The target is a DUF503 domain-containing protein from Eubacteriales.

Target sequence: MFVTKMLISITIYDALSLKDKRMVVKSIVERIRSRFNVSVCEAADNDKWQVSDLGFSFVSNESKYNEKTIEKVINFIDNDDRVEITNIDKEMYSYEKSIK

Starting minibinder sequence: EKPRPREGETIEEWKERIRERNELVKKVKEKSDPSLLKKLQNLQPGTPEYRENFEKGMRVRESSPSLRKYSDRQIQTALLVLIYGRL

In silico complex, binder last:
């Protein structure tokens, strides 16, 4: 079993209020939830108006499927004209018979 | 498909795109008034003062020949990276 966690940092071009940012982020998060089998949220401590960190987690039986999901999510966000991706951090964990 | 896991090459392509944007951020930082950038870091985006100073920062595109080839969106993104410390 492979567990992926991912953090995608974005700028929001025209967010001039916290309400504007929340509308954009909510739209992206809800569309991701409807299209992909992932857990997604905005990072809890992000109170800034023109940036956001989006957190993701998901599992599959093959690392290839997790890598495809990563690419699909990134491309989905990249196709949104309201935002620009500025950073991507990802880690994949193999969950097997582990003492840890 | 490709002879090596395509996912690694795709992630590398994204890293290269981010690296190229970081080079633009360095150029914008070099051409920008440091006191203006510092002021923007301390202003709130919903205010007239923030908007006025942000528009002043966008003028670096017109005043710097090496920046004229970039779009307003590219310069805007670079300024936001500088303001929020995402270098």
């Amino acid at each position: 079993m492979f567990v992926t966690k991912m953090l995608i940092s974005i700028t929001i071009y025209d967010a001039l209020s916290l309400k504007d940012k929340r509308m954009v982020v909510k739209s992206i998060v809800e569309r991701i939830r409807s299209r992909f089998n992932v857990s997604v949220c905005e990072a809890a401590d992000n109170d800034k108006w023109q940036v956001s960190d989006l957190g993701f987690s998901f599992v599959s039986n093959e690392s290839k499927y997790n890598e495809k999901t990563i690419e699909k999510v990134i491309n989905f966000i990249d196709n949104d004209d309201r935002v620009e991706i500025t950073n991507i951090d990802k880690e994949m964990y193999s969950y097997e018979k582990s003492i840890k | 498909e490709k002879p090596r896991p395509r996912e690694g090459e795709t992630i590398e392509e994204w890293k290269e795109r981010i690296r190229e944007r970081n080079e633009l951020v360095k150029k914008v930082k070099e051409k920008s008034d440091p006191s203006l950038l510092k002021k923007l870091q301390n202003l709130q985006p919903g205010t007239p003062e923030y908007r006025e100073n942000f528009e002043k920062g966008m003028r670096v595109r017109e005043s710097s020949p090496s920046l004229r080839k970039y779009s307003d969106r590219q310069i805007q993104t670079a300024l936001l990276v500088l303001i929020y410390g995402r270098l």

All structures and binding outcomes described here are computational predictions, and none has been measured experimentally.

## Variant 1: Arg73Gln

Arg73, in helix 4 of the binder, lies against target Tyr13 and donates a hydrogen bond to the backbone of target Asp81. The Arg73Gln variant is predicted to bind worse, so the starting sequence remains the working design. The mutant cannot be placed reliably on the target, which leaves its contacts unknown. A long, positively charged side chain may suit this acidic neighbourhood better than a neutral amide.

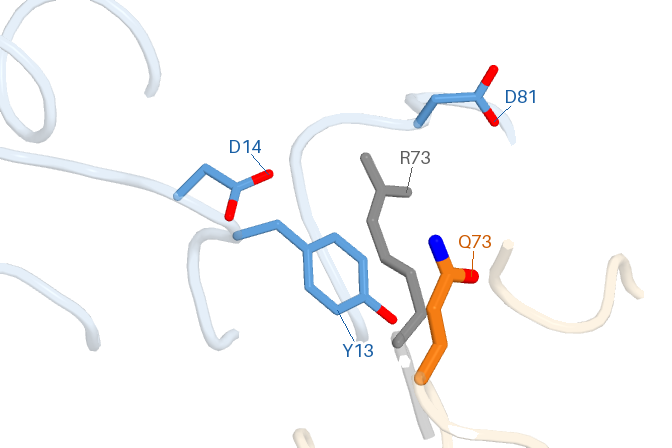
Binder mutation Arg73Gln, with the old side chain in gray, the new one in orange, and target Tyr13, Asp14 and Asp81 in blue. Only one of the repeated predictions is pictured each time, with dashes for its possible hydrogen bonds; the text counts only contacts that most of the models share.

## Variant 2: Lys29Leu

Lys29Leu replaces a residue in binder helix 1 that has no persistent contact with the target. The variant outperforms the starting sequence in silico and becomes the working design. Leu29 also stays off the interface, but binder Arg21, in the same helix, gains a contact with target Thr86. The benefit is probably indirect: leucine favors helical structure and may steady the helix or its packing within the binder.

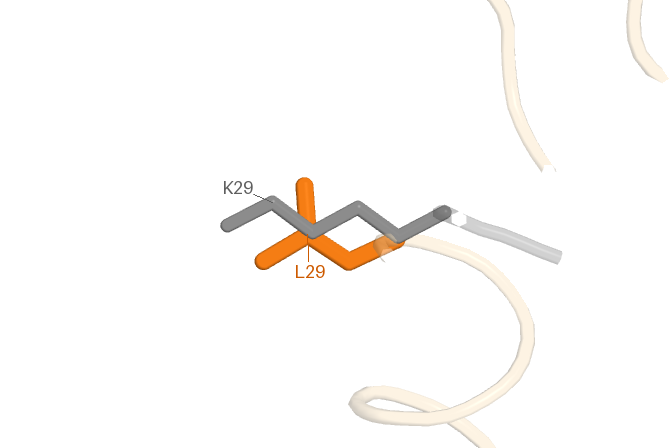
Binder mutation Lys29Leu, with no target residue near enough to draw.

## Variant 3: Pro3Ala

Pro3Ala alters the binder's N-terminal loop, where the proline makes no lasting contact with the target. Predicted binding is essentially unchanged, and the mutation is not kept. Ala3 likewise finds no partner. A salt bridge appears elsewhere, between binder Arg86 and target Asp45, without evident benefit.

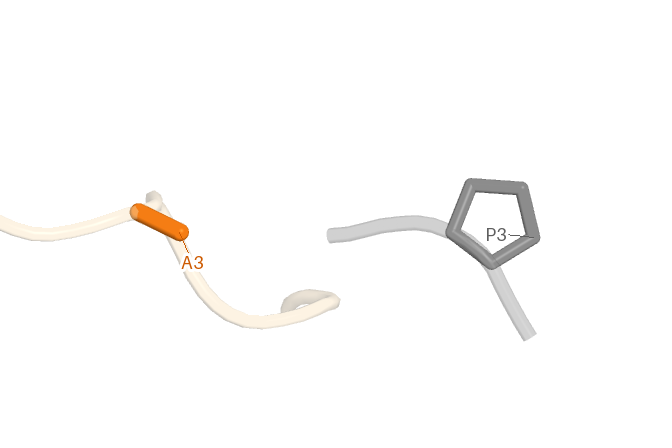
Binder mutation Pro3Ala, with the old binder superimposed on the new pose and no target residue near enough to draw.

## Variant 4: Gln74Arg

Gln74Arg places a positive charge in binder helix 4, at a position where glutamine does not consistently reach the target. This variant is predicted to bind far better and becomes the working design.

Arg74 hydrogen-bonds to target Tyr13 and lies along target Glu84, forming a salt bridge with it. The binder's N-terminal loop also engages, with Pro3 meeting target Glu84 and binder Arg4 pairing with target Asp78. Meanwhile, binder Ile11 loses contact with target Glu71, and binder Trp14 leaves target Ile74 and Asp78. Arginine is chemically suited to a site beside a glutamate, but the gain may reflect this wider rearrangement as much as the new salt bridge itself.

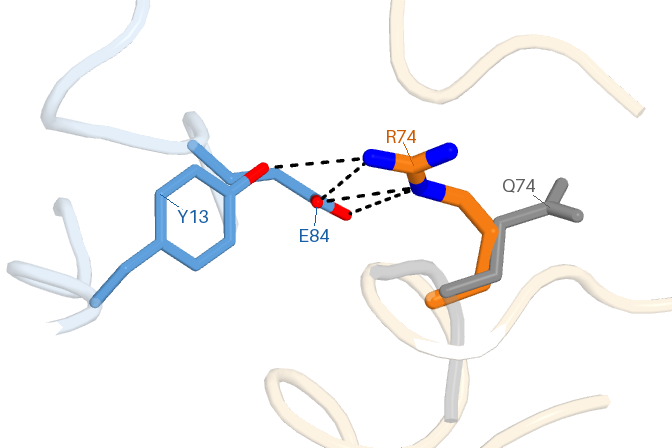
Binder mutation Gln74Arg, shown with target Tyr13 and Glu84.

## Variant 5: Pro3Ala

Pro3Ala is tested again, now that binder Pro3 rests against target Glu84. The variant performs on a par with the working design in silico and is set aside. Ala3 keeps the same contact, which suggests that a small side chain suffices and that the proline ring adds little.

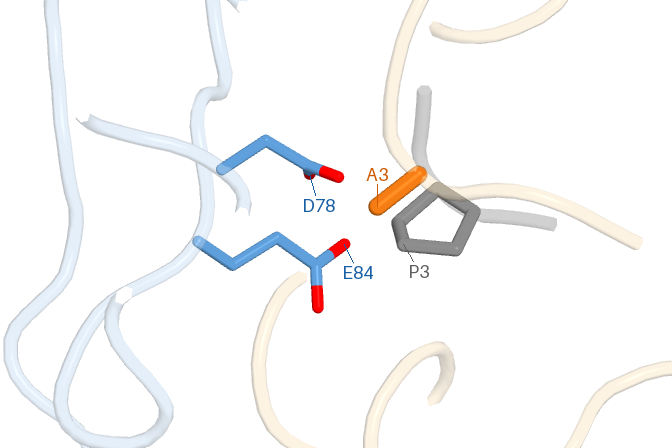
Binder mutation Pro3Ala, shown with target Asp78 and Glu84.

## Variant 6: Lys27Glu

Lys27Glu reverses a charge in binder helix 1, at a residue with no regular partner on the target. The variant is predicted to bind far worse and is rejected. Glu27 has no such partner either, so direct contacts do not explain the loss. The reversal might disturb charge pairing within the binder, or make it less complementary to the target's acidic surface.

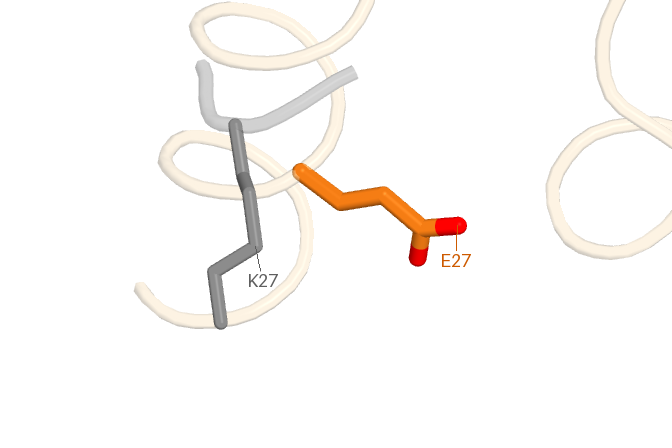
Binder mutation Lys27Glu, with the old binder overlaid on the new pose and no target residue close enough to show.

## Variant 7: Pro3Ala, Trp14Arg and Val60Ile

This variant combines Pro3Ala, Trp14Arg and Val60Ile. In the working design, binder Pro3 touches target Glu84, and Trp14 in binder helix 1 lies across the target strand from Ile85 to Ile88. Val60, in binder helix 3, is not part of the interface. The combination outperforms the working design in silico, and all three mutations are carried forward.

Ala3 retains its contact and Ile60 gains none, while Arg14 trades the tryptophan's strand contacts for a salt bridge to target Asp78, which binder Arg4 gives up. Helix 1 also gains packing, with binder Ile11, Lys15 and Ile18 meeting target Ile74, Ile88 and Thr86, respectively. Exchanging a bulky ring for a flexible cation may let the helix seat more closely. However, only Pro3Ala has been tested alone, without effect, so the gain cannot be assigned to a single mutation.

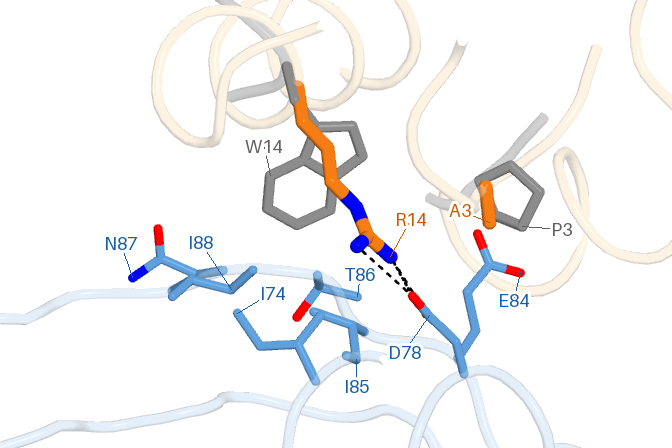
Binder mutations Trp14Arg and Pro3Ala, shown with target Ile74, Asp78 and Glu84 through Ile88.

## Variant 8: Tyr84Phe

Tyr84Phe removes a hydroxyl group near the end of binder helix 4. The tyrosine nestles against target Lys48, Gln50 and Val51 and hydrogen-bonds to the backbone of that glutamine. The variant underperforms in silico, and tyrosine is retained. Phe84 still contacts target Lys48 and Val51 but loses both the packing and the hydrogen bond with Gln50. The hydroxyl therefore appears to fasten the ring to this target loop.

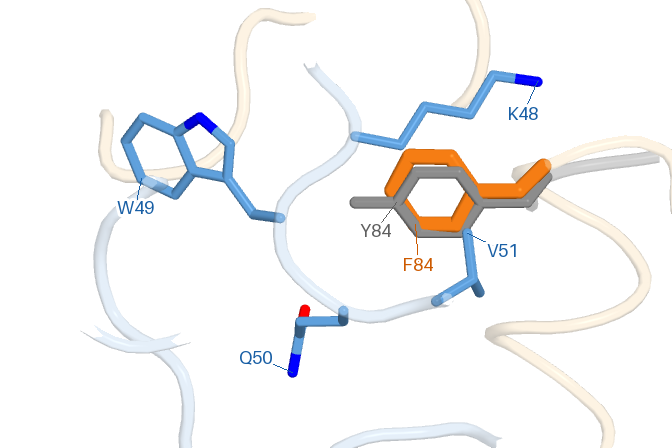
Binder mutation Tyr84Phe, shown with target Lys48, Trp49, Gln50 and Val51.

## Variant 9: Arg74Gln

Arg74Gln restores the original binder residue, removing an arginine that hydrogen-bonds to target Tyr13 and forms a salt bridge with target Glu84. The variant is predicted to bind about equally well, and the working design keeps Arg74.

Gln74 only grazes target Glu84, while binder Lys2 picks up contacts with target Tyr13 and Asp78, including a hydrogen bond to the aspartate's backbone. These may compensate, or the mutations of variant 7 may have made the arginine dispensable. A residue that brings a large predicted gain in one sequence need not remain essential in another.

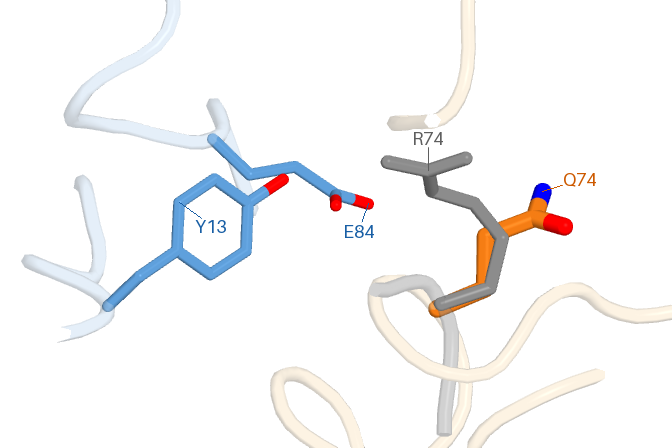
Binder mutation Arg74Gln, shown with target Tyr13 and Glu84.

## Variant 10: Ile11Leu

Ile11Leu changes the branching of a side chain in binder helix 1 that sits against target Ile74, Ile88 and Lys90. The result in silico is about the same, and isoleucine stays. Leu11 keeps the target strand residues Ile88 and Lys90 but no longer reaches Ile74 on the target helix, suggesting that this last contact contributes little.

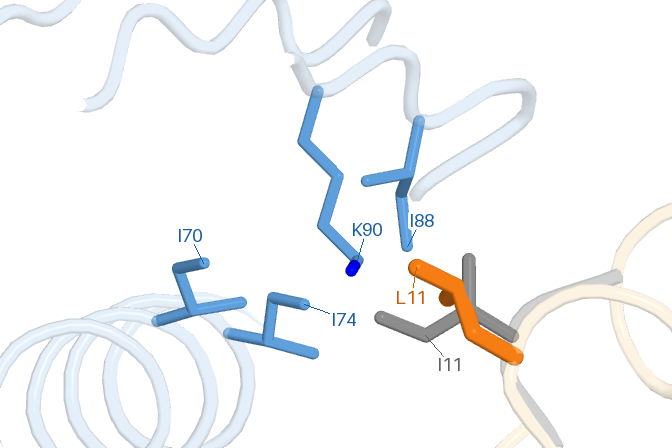
Binder mutation Ile11Leu, shown with target Ile70, Ile74, Ile88 and Lys90.

## Variant 11: Arg21Lys, Gln44Ile and Arg86Ile

Arg21Lys, Gln44Ile and Arg86Ile are introduced together. Arg21, in binder helix 1, forms a salt bridge with target Glu84, and Gln44, in a binder loop, leans on target Trp49. Arg86, in the binder's C-terminal tail, touches target Val51 and pairs with target Asp53, although it lies near the positive charge of target Lys48. The variant is predicted to bind far worse and is discarded.

Lys21 preserves its salt bridge, but neither new isoleucine holds on to the target. Binder Tyr50 also loses its hydrogen bond to target Gln50, and binder Gln76 lets go of target Tyr13, while binder Arg73 gains a hydrogen bond to the backbone of target Asp81. Loosening along the target segment from Trp49 to Asp53 is a plausible cause, although the effects of the three mutations cannot be separated.

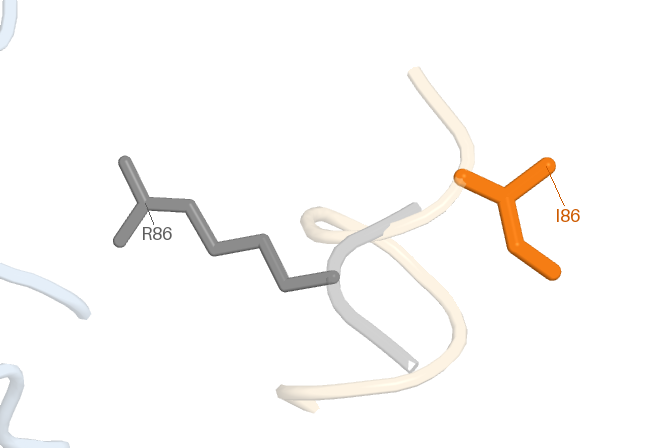
Binder mutation Arg86Ile, with the old binder superimposed on the new pose and no target residue near enough to draw.

## Variant 12: Gly46Ile, Arg73Asn and Tyr84Gln

Gly46Ile enlarges a binder loop residue that just brushes target Leu16 and Trp49. In binder helix 4, Arg73Asn replaces an arginine that now contacts target Tyr13 and pairs with target Asp14, and Tyr84Gln replaces the ring held against target Lys48, Gln50 and Val51. The variant underperforms by a wide margin in silico, and none of its mutations is kept.

The modelled complex is too uncertain for new contacts to be read. The loss is consistent with the earlier costs of removing the charge at binder position 73 and the tyrosine at position 84. A branched side chain in place of glycine could also strain the loop, but each mutation's share is unknown.

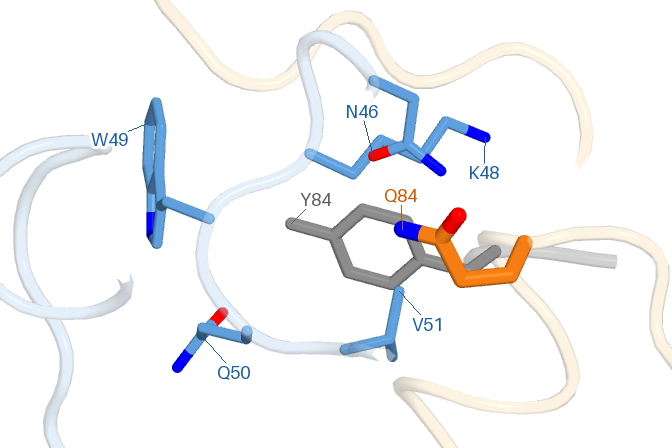
Binder mutation Tyr84Gln, shown with target Asn46, Lys48, Trp49, Gln50 and Val51.

## Variant 13: Gln76Arg

Gln76Arg alters a residue of binder helix 4 that rests on target Tyr13 and hydrogen-bonds to its backbone. The variant is predicted to bind worse, so glutamine is retained.

Arg76 still touches target Tyr13, but without the hydrogen bond. Nearby, binder Arg73 exchanges its salt bridge to target Asp14 for a hydrogen bond to the backbone of target Val83. Binder Arg74 and Thr77 lose their hydrogen bonds to target Tyr13 and Thr11, respectively. Another long cation close to two existing arginines probably disrupts this polar network.

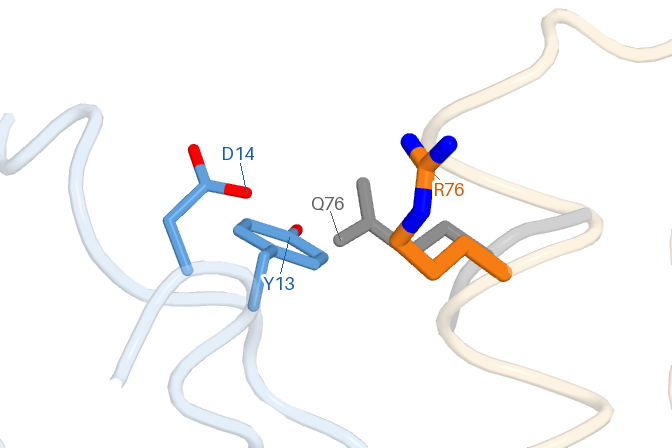
Binder mutation Gln76Arg, shown with target Tyr13 and Asp14.

## Variant 14: Arg73Lys, Arg74Lys and Thr77Ser

Arg73Lys, Arg74Lys and Thr77Ser all fall in binder helix 4. The first arginine engages target Tyr13 and Asp14, the second engages target Tyr13 and Glu84, and the threonine touches and hydrogen-bonds to target Thr11 and Glu84. The variant roughly matches the working design in silico and is not adopted.

Lys73 stays against target Tyr13 and bonds to the backbone of target Asp81 in place of the salt bridge. Lys74 scarcely reaches target Glu84, whereas Ser77 keeps the threonine's contacts. Binder Gln76 shifts its hydrogen bond to the backbone of target Asp14, and binder Arg14 gains contact with target Ile85. Preserving the charges and the hydroxyl seems to let the network adjust at little net cost.

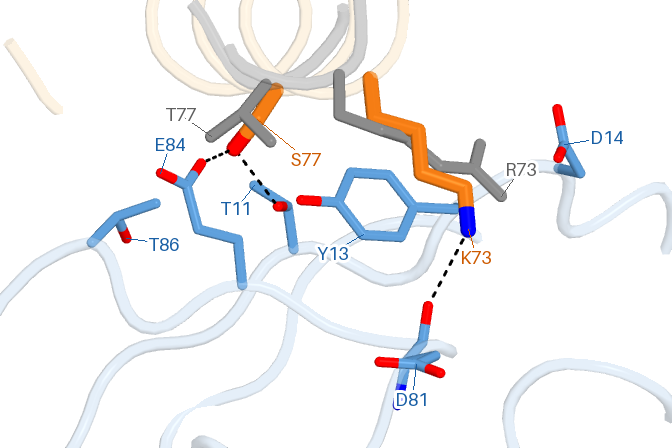
Binder mutations Thr77Ser and Arg73Lys, shown with target Thr11, Tyr13, Asp14, Asp81, Glu84 and Thr86.

## Variant 15: Arg74Glu

Arg74Glu reverses the charge of the binder residue that bridges target Tyr13 and Glu84. Predicted binding hardly changes, and Arg74 stays in the working design. Glu74 makes only marginal contact with target Glu84. Binder Lys2 again meets target Tyr13, this time hydrogen-bonding to the backbones of target Asp78 and Asp80. Tolerance of both glutamine and glutamate suggests that the working design does not depend on a salt bridge from position 74.

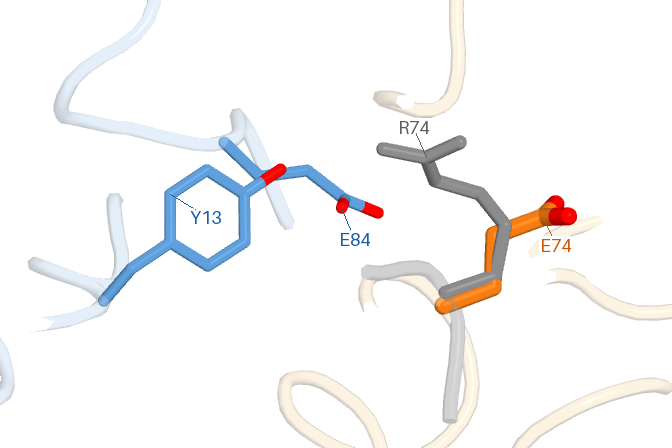
Binder mutation Arg74Glu, shown with target Tyr13 and Glu84.

## Variant 16: Thr77Ser

Thr77Ser, now on its own, removes a methyl group from the binder residue that contacts and hydrogen-bonds to target Thr11 and Glu84. The variant is predicted to bind comparably and is not carried forward. Ser77 maintains these interactions, and binder Arg14 again picks up target Ile85. The hydroxyl, which links two target strands, is probably the useful part of this side chain.

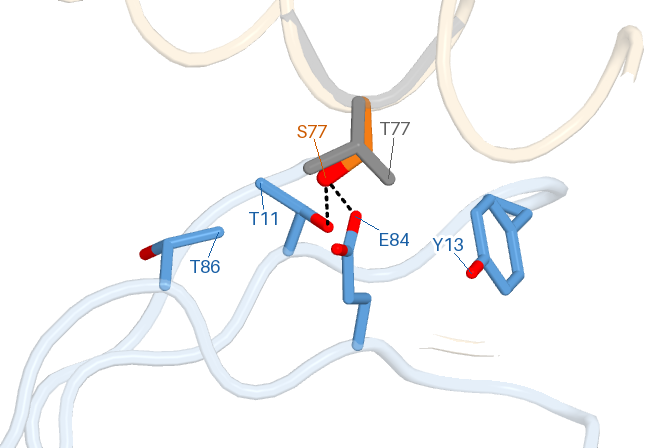
Binder mutation Thr77Ser, shown with target Thr11, Tyr13, Glu84 and Thr86.

## Variant 17: Val81Asn

Val81Asn puts a polar amide in binder helix 4, where valine sits against target Thr86. The variant underperforms markedly in silico and is rejected.

Asn81 keeps that contact and adds hydrogen bonds to target Thr11 and Thr86, and binder Arg86 gains one to the backbone of target Ser52. However, binder Thr77 loses its hydrogen bond to target Thr11. Asparagine may compete for that partner, and its new bonds may not repay the cost of stripping water from the amide. Additional hydrogen bonds do not necessarily improve predicted binding.

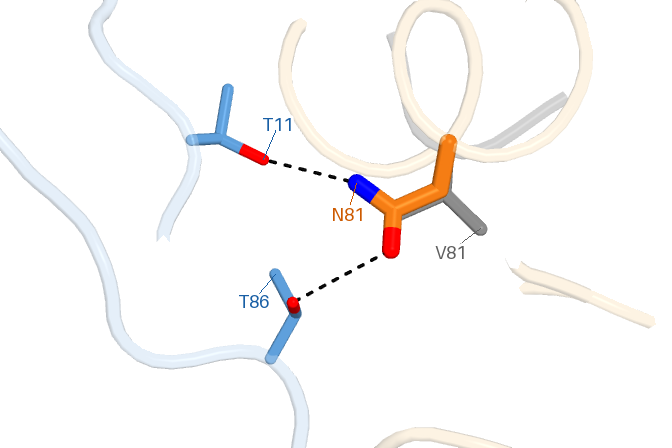
Binder mutation Val81Asn, shown with target Thr11 and Thr86.

## Variant 18: Ile11Thr

Ile11Thr introduces a smaller, more polar residue where binder helix 1 meets target Ile74, Ile88 and Lys90. The variant is level with the working design in silico, and isoleucine is kept. Like leucine, threonine retains target Ile88 and Lys90 and gives up Ile74, which supports the inference that the contact with the target helix is dispensable.

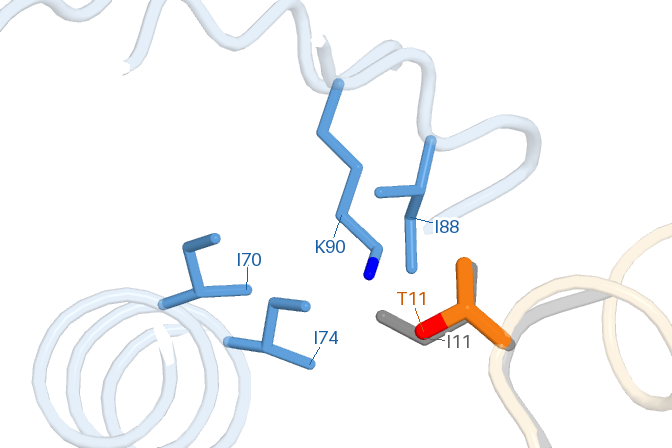
Binder mutation Ile11Thr, shown with target Ile70, Ile74, Ile88 and Lys90.

## Final design and target preferences

The best design overall is variant 7, which differs from the starting sequence by Pro3Ala, Trp14Arg, Lys29Leu, Val60Ile and Gln74Arg. It is predicted to bind far better than the start, and its interface is modelled with confidence.

Final sequence: EKARPREGETIEERKERIRERNELVKKVLEKSDPSLLKKLQNLQPGTPEYRENFEKGMRIRESSPSLRKYSDRRIQTALLVLIYGRL

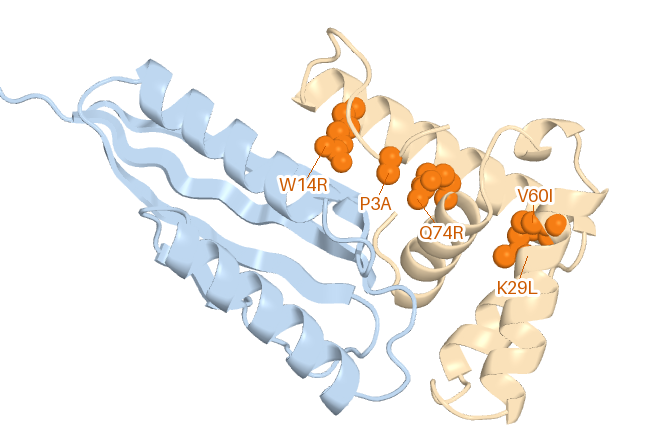
The whole final complex, with the target in pale blue, the binder in pale orange, and side chains that differ from the start as orange spheres.

The predictions favor an interface carried largely by binder helix 4. Position 73 prefers a long cation beside target Tyr13 and Asp14, and position 76 prefers glutamine, which bonds to the backbone of that target loop. Position 77 accepts either threonine or serine between target Thr11 and Glu84. Position 81 favors a compact nonpolar residue against target Thr86, and position 84 favors tyrosine, whose ring and hydroxyl both engage the loop around target Gln50.

In the favored design, binder helix 1 supplies complementary charge, with Arg14, Lys15 and Arg21 pairing with target Asp78, Asp89 and Glu84, respectively. Binder Gln44 and Arg86 hold target Trp49 and Asp53, although none of these residues is tested singly. Binder positions 3 and 11 tolerate the substitutions tried, as does position 74 in the final sequence.

The predictions disfavor a neutral amide at binder position 73, arginine at 76, asparagine at 81 and loss of the hydroxyl at 84. They also argue for care away from the interface, where binder helix 1 does better with leucine at position 29 and far worse with glutamate at position 27.